Client: What chemical problem does this site on DNA polymerase III subunit epsilon pose?

Consultant: It mixes aromatic rings with positively charged side chains across helices and loops, so a binder has to cover greasy surface while accommodating the charges beside it. All structures and binding effects discussed here are computed, not measured.

Client: The target sequence is: MDPELLSLLVTRTMPFGKYQGRLIADLPGPYLAWFARKGFPPGELGRLLALMLELDHNGLSSLLTPLRQSAGKPSDKSQGKPAGKSAGKSVGKP

The starting nanobody is: QVQLQESGGGSVQAGGSLRLSCVASGSIDNIESVDWYRQAPGKQRELVAGIIVNPTKKYGDFVKGRFTISRDNAKNTVYLQMDSLKPEDTAVYYCAADRPGDDGGVTKYWGHGTQVTVSS

Folding the sequences together gives this model.
């Protein structure tokens, strides 16, 4: 397992589509599954989407919790309702 | 709901060209991908070309560089340029769109089809 690739899930954002700007780690499982049926994009984005689907499918998303805290990113998956919560909580900067 | 309207079909002689258009109701930015499929009588529907919002393109093996998919967001339209047409390209061509819903799932919507006939 490549720990640098895991950290990219919580730092890279989706560059297009409905969820543009959302962390890859925050994409809904059914959306990720659609890429598996449709075909993943080439390059780094496709590898990240495939990895995130694998984590989500196997119930391993909690592996990202320490990486999210190190990156200072709030955990927020929107599923039909805006989170609405402020991301102004402490981000754990040194 | 998404509604798709195909146009540009017709009859052409072998070696000719046609440009199919697919216009979506509402903004095409709300659609994650648009595909073209075709179905000839007695055959299964098969993928011709697909394009996602980021212009990643995919083509069926039989296309062999003869067809080009593109999109024009200002016109809310996806095109299929078909060059070097052969009689075996005769089929009804369907536009299909994948649109995510509020639950994160993705639903496919189909157009009504446009006939392409290629004569020897």
């Amino acid at each position: 397992m490549d720990p640098e690739l895991l950290s990219l899930l919580v730092t890279r954002t989706m560059p297009f589509g409905k969820y543009q700007g959302r962390l890859i780690a925050d994409l809904p499982g059914p959306y990720l599954a659609w890429f598996a049926r449709k075909g993943f994009p080439p390059g780094e984005l496709g590898r990240l989407l495939a990895l995130m689907l694998e984590l989500d499918h196997n119930g391993l998303s909690s592996l990202l919790t320490p990486l999210r805290q190190s990156a200072g990113k709030p955990s927020d998956k929107s599923q039909g309702k805006p989170a609405g919560k402020s991301a102004g909580k402490s981000v754990g900067k040194p | 709901q998404v509604q798709l309207q195909e146009s540009g079909g017709g009859s052409v002689q072998a070696g000719g060209s046609l440009r199919l258009s697919c216009v979506a109701s509402g903004s095409i930015d709300n659609i994650e991908s648009v595909d073209w499929y075709r179905q000839a009588p007695g055959k299964q529907r098969e993928l011709v070309a697909g394009i996602i919002v980021n212009p990643t393109k995919k083509y069926g093996d039989f296309v062999k560089g003869r067809f080009t998919i593109s999109r024009d967001n200002a016109k809310n339209t996806v095109y299929l340029q078909m060059d070097s047409l052969k009689p075996e390209d005769t089929a009804v061509y369907y536009c299909a769109a994948d649109r995510p819903g509020d639950d994160g799932g993705v639903t496919k919507y189909w157009g009504h089809g446009t006939q392409v006939t290629v004569s020897s």

How do they meet?

Consultant: Numbering sequentially along each chain, the nanobody's CDR1 lies against target Gly17, Lys18, Tyr31, Trp34 and Lys38. CDR2 covers target Phe16, and CDR3 reaches target Lys18, Tyr31, Trp34 and Lys38. Each step changes the running best, initially this design.

Client: Verdict on D98I?

Consultant: Strongly detrimental, by prediction. Binder Asp98 in CDR3 rests against target Trp34, hydrogen-bonds to it and forms a salt bridge with Lys38. Isoleucine can make neither polar interaction, which probably explains why no reliable pose emerges. Asp98 stays.

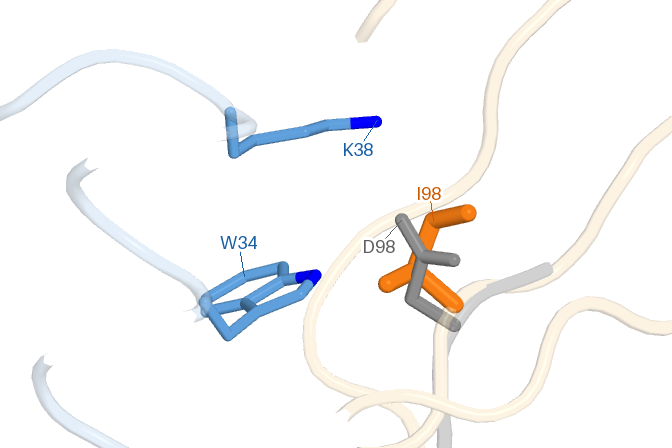
D98I laid onto the earlier pose near target Trp34 and Lys38, with the old side chain gray, the new one orange and target residues blue. Here and below, any dashes link polar atoms that lie close in one sampled model; a bond that most other predictions lack is treated as absent in the text.

Client: Quick sanity check on V53I: gain, loss, or wash?

Consultant: A large predicted gain, making this the running best. Both side chains at this CDR2 position lean on target Phe16, and binder Gly101 loses its backbone hydrogen bond to target Lys18. Isoleucine's extra carbon may cover the ring better, though the contacts alone don't explain so large an effect.

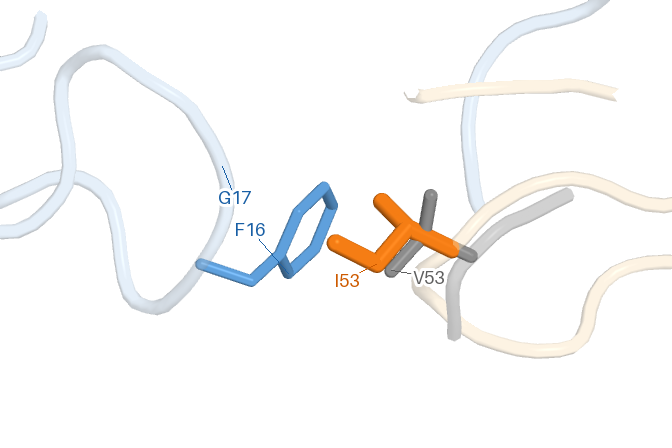
V53I beside target Phe16 and Gly17.

Client: Does S33A improve complementarity with the target?

Consultant: No, predicted binding worsens, so Ser33 stays in CDR1. Alanine touches target Trp34 and Lys38 but lacks serine's hydrogen bond to that lysine. Binder Gly101 and Gly104 also lose backbone bonds to target Tyr19, while Gly101 regains Lys18, so the cause may extend beyond the hydroxyl.

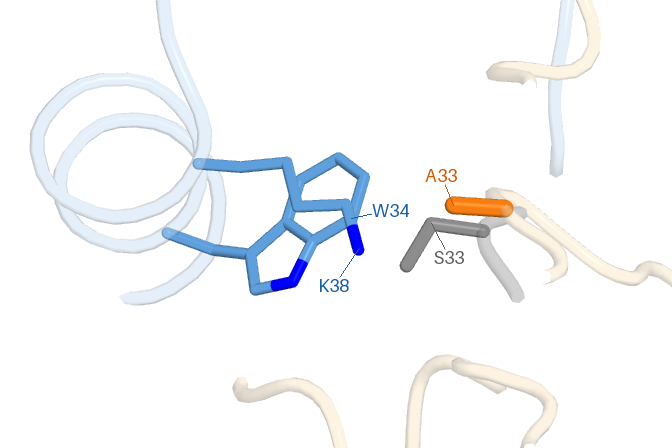
S33A beside target Trp34 and Lys38.

Client: Tell me what V106I does to affinity for the target.

Consultant: It leaves predicted affinity about the same. Isoleucine sits against target Trp34 just as valine does in CDR3, and finds no new partner. Valine is kept.

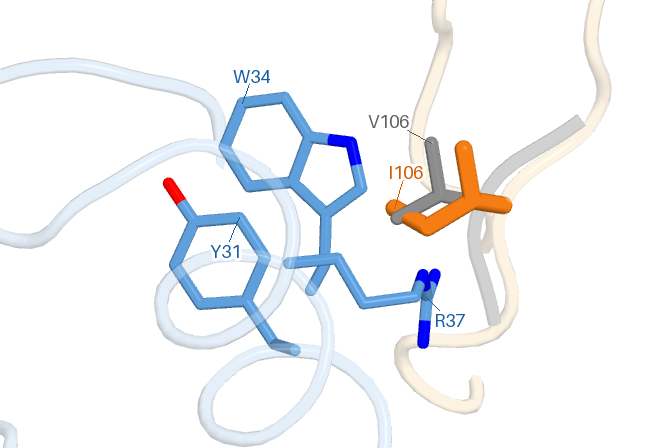
V106I near target Tyr31, Trp34 and Arg37.

Client: Is G101D expected to increase affinity?

Consultant: No, a large decrease is expected. Binder Gly101 in CDR3 hydrogen-bonds through its backbone to target Tyr19, whereas aspartate only grazes Lys18 and Tyr19, forming no salt bridge. The loop may need glycine's flexibility or small size here. Gly101 remains.

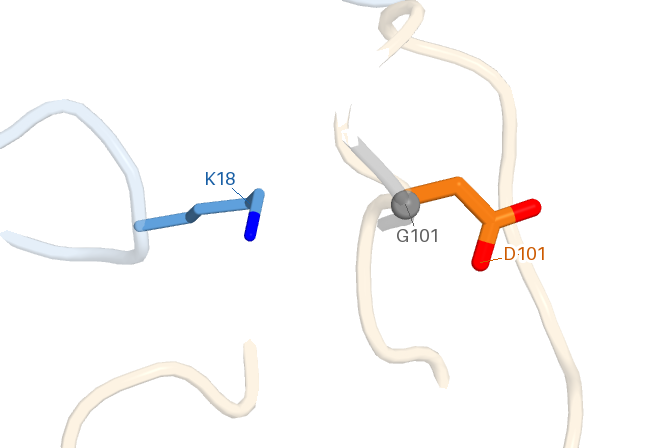
G101D near target Lys18.

Client: Verdict on D103T?

Consultant: Predicted to be very detrimental, so it is dropped. Binder Asp103 in CDR3 merely brushes target Tyr19, Pro28 and Pro30, yet with threonine the complex cannot be placed with confidence. Those faint contacts don't explain it, though loop shape or charge might.

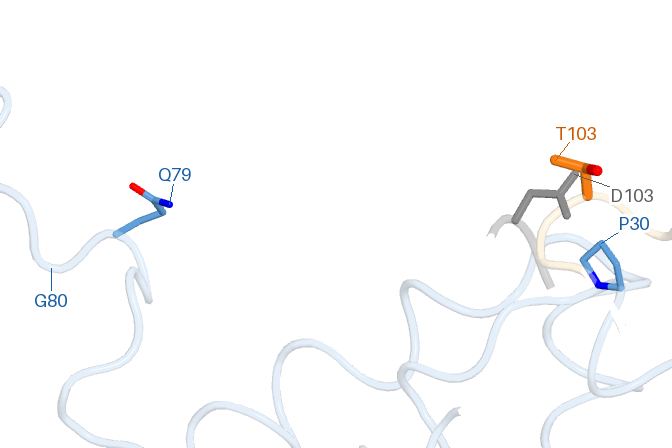
D103T with target Pro30, Gln79 and Gly80.

Client: Gain, loss, or wash for D98Q?

Consultant: A heavy predicted loss, and it is discarded. Glutamine can hydrogen-bond, but it is longer than aspartate and uncharged. It cannot reproduce the salt bridge to target Lys38 and may fit poorly against Trp34. No dependable binding arrangement emerges.

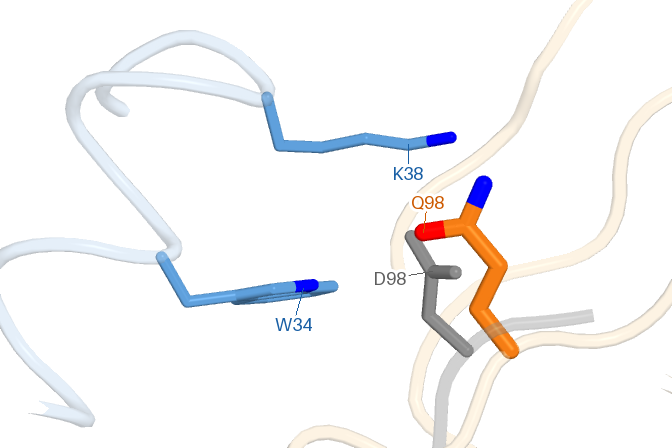
D98Q with target Trp34 and Lys38.

Client: Does V106F improve the fit at the interface?

Consultant: Yes, modelled binding improves, and this becomes the running best. Phenylalanine reaches target Tyr31 as well as Trp34, which neither valine nor isoleucine does. That broader aromatic contact apparently outweighs losses elsewhere: binder Glu32 leaves target Trp34, Gly101 loses its bond to Tyr19, and Asp102 its salt bridge to Lys18.

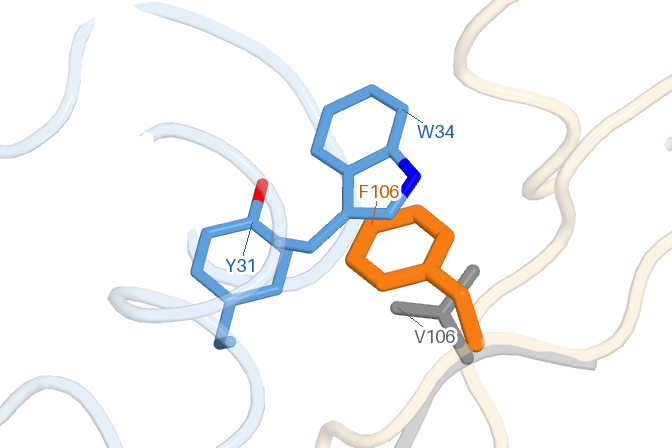
V106F beside target Tyr31 and Trp34.

Client: Tell me what I52S does to affinity.

Consultant: It lowers predicted affinity sharply. Binder Ile52 in CDR2 now lies against target Lys38, whose side chain has a greasy stem. Small, polar serine presumably cannot replace that packing, and the pose becomes uncertain. Ile52 is retained.

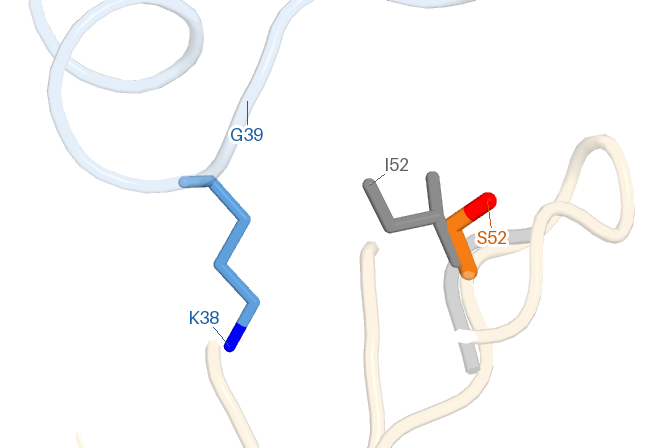
I52S laid onto the earlier pose near target Lys38 and Gly39.

Client: Is D102E+F106L expected to increase affinity?

Consultant: No, a large drop is expected, and neither is kept. Binder Asp102 in CDR3 has a backbone hydrogen bond with target Lys81 at this point, while glutamate just skims Lys18 and Tyr19. Leucine still touches target Tyr31 and Trp34, though without a ring. Binder Glu32 and Gly101 recover their lost contacts, but Lys58 loses a bond to target Lys38's backbone. The blame cannot be assigned to either change alone.

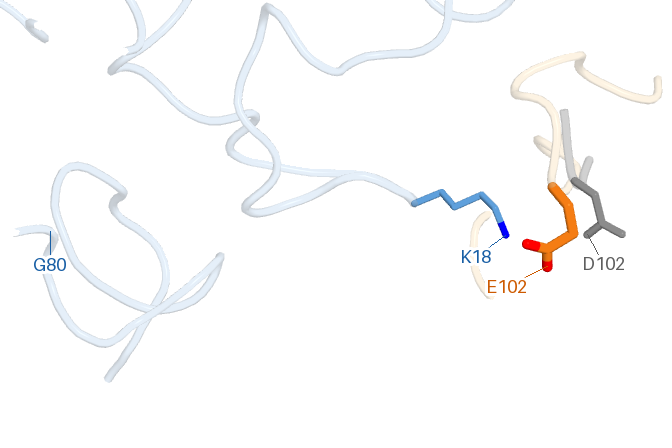
D102E with target Lys18 and Gly80.

Client: Verdict on P100A+G105Y?

Consultant: Beneficial in the prediction, and both CDR3 changes join the running best. Alanine keeps proline's contact with target Lys18 but gives up Tyr31. Tyrosine settles against target Pro30, which glycine hardly reaches, and aromatic rings generally pair well with proline. Binder Glu32 returns to target Trp34, Gly101 bonds to Tyr19, and Asp102 bridges to Lys18 again. New packing or a more relaxed loop could be responsible, so the pair shares the credit.

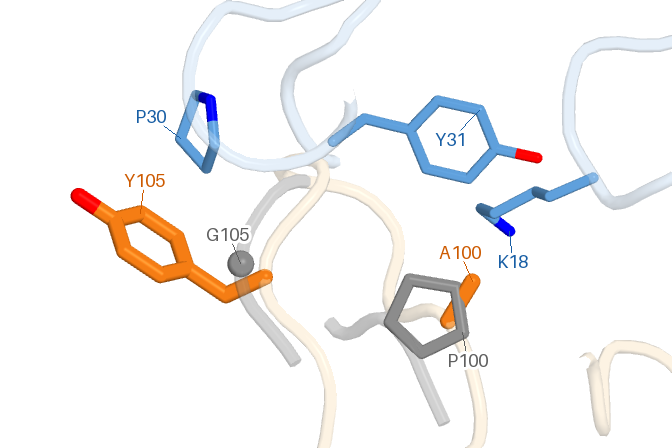
P100A+G105Y with target Lys18, Pro30 and Tyr31.

Client: Quick check on I53T+D98T: gain, loss, or wash?

Consultant: A large computed loss, with no trustworthy pose, so both are dropped. One threonine puts a hydroxyl where binder Ile53 meets target Phe16. The other removes the charge facing target Lys38, beside Trp34. Earlier Asp98 replacements suggest that could suffice, leaving the effect of I53T unknown.

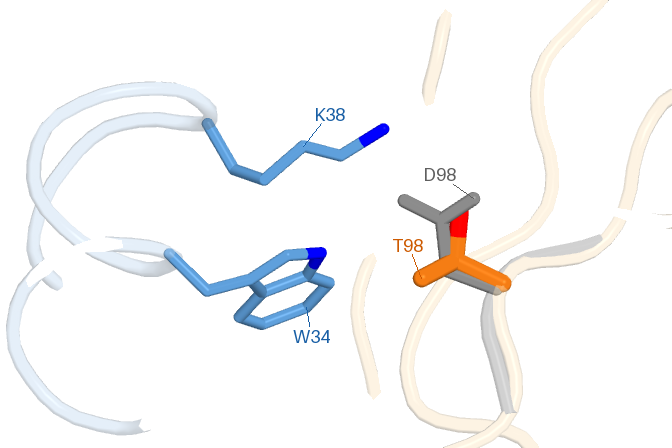
D98T laid onto the earlier pose near target Trp34 and Lys38.

Client: Does S33A+K58R improve complementarity?

Consultant: No, predicted binding is about unchanged, and the pair is not adopted. Alanine keeps target Trp34 but loses the hydrogen bond to Lys38, and binder Glu32 slips off Trp34. In CDR2, Lys58 scarcely meets target Arg37 and Lys38, whereas arginine bonds to Lys38's backbone while bringing like charges close. These effects may cancel, or each may be small.

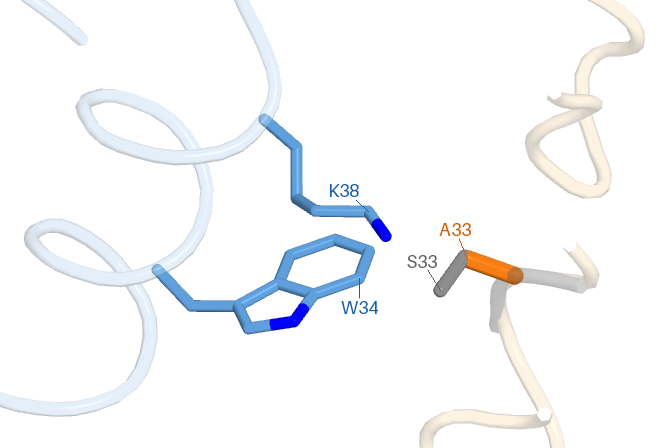
S33A with target Trp34 and Lys38.

Client: What does D98N do to affinity?

Consultant: It greatly lowers predicted affinity and leaves no convincing pose. Asparagine nearly matches aspartate's shape and could still hydrogen-bond near target Trp34, but cannot form a salt bridge with Lys38. That points to charge as the requirement, and Asp98 stays.

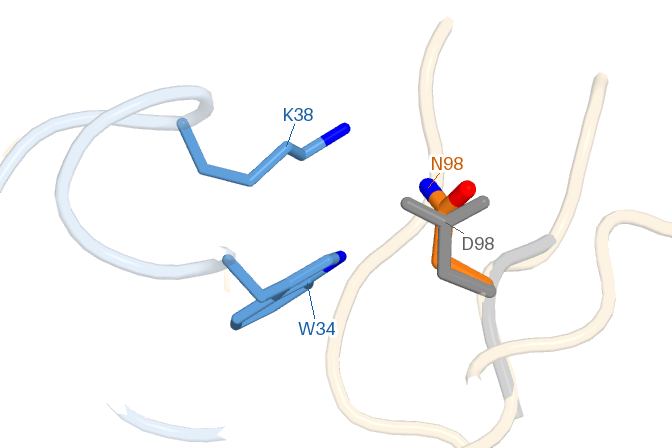
D98N laid onto the earlier pose near target Trp34 and Lys38.

Client: Is I52S expected to increase affinity in the present design?

Consultant: No, a steep decrease is again expected, without a settled pose. Binder Ile52 now nestles against target Trp34 instead of Lys38. With either partner, its hydrophobic bulk seems to matter, so it stays.

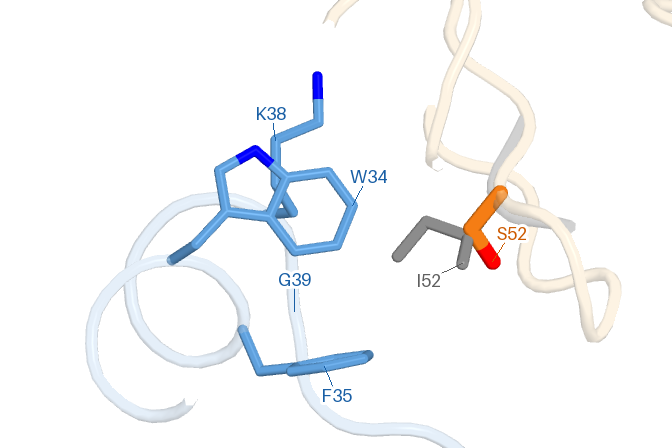
I52S laid onto the earlier pose near target Trp34, Phe35, Lys38 and Gly39.

Client: Verdict on S33A alone in this design?

Consultant: Neutral, as modelled, so serine is kept. Alanine holds its contact with target Trp34, while the bond to Lys38 and binder Glu32's contact with Trp34 disappear. Since this change hurts in an earlier design, serine's value appears to depend on its surroundings. It also suggests K58R has little to offset in the paired step.

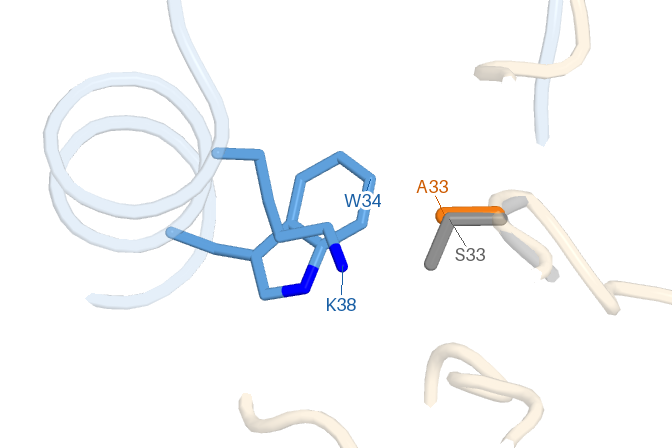
S33A alongside target Trp34 and Lys38.

Client: Which design is best overall?

Consultant: The one carrying V53I+P100A+G105Y+V106F, predicted to bind far better than the start, with a confidently modelled interface.

Its sequence is: QVQLQESGGGSVQAGGSLRLSCVASGSIDNIESVDWYRQAPGKQRELVAGIIINPTKKYGDFVKGRFTISRDNAKNTVYLQMDSLKPEDTAVYYCAADRAGDDGYFTKYWGHGTQVTVSS

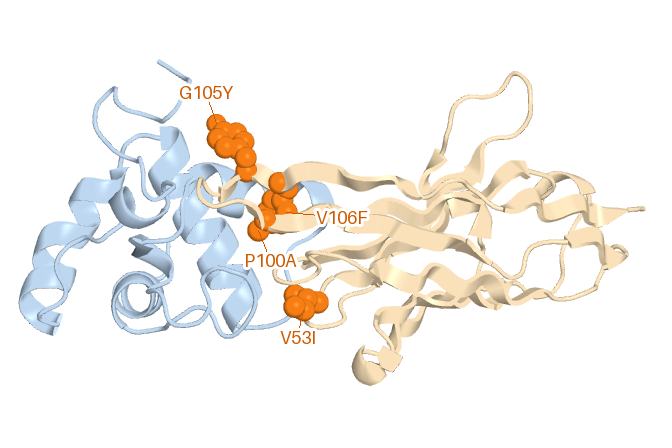
The whole final complex, with the target pale blue, the binder pale orange and side chains that differ from the start as orange spheres.

Client: What does this target want from a binder?

Consultant: The predictions favor aspartate at binder position 98, facing target Trp34 and Lys38. They favor hydrophobic bulk at 52 near Trp34, isoleucine at 53 against Phe16, and phenylalanine at 106 across Tyr31 and Trp34. Tyrosine at 105 against Pro30 is favored together with alanine at 100.

Binder Glu32 hydrogen-bonds to target Tyr31 and Lys18's backbone, while Asp35 and Asp102 pair with Lys38 and Lys18 respectively, though none of these is varied alone. Binder Ser33 is more negotiable.

The predictions argue against an uncharged residue at 98, a small polar one at 52, aspartate in place of Gly101, or threonine in place of Asp103, however slight its contacts look.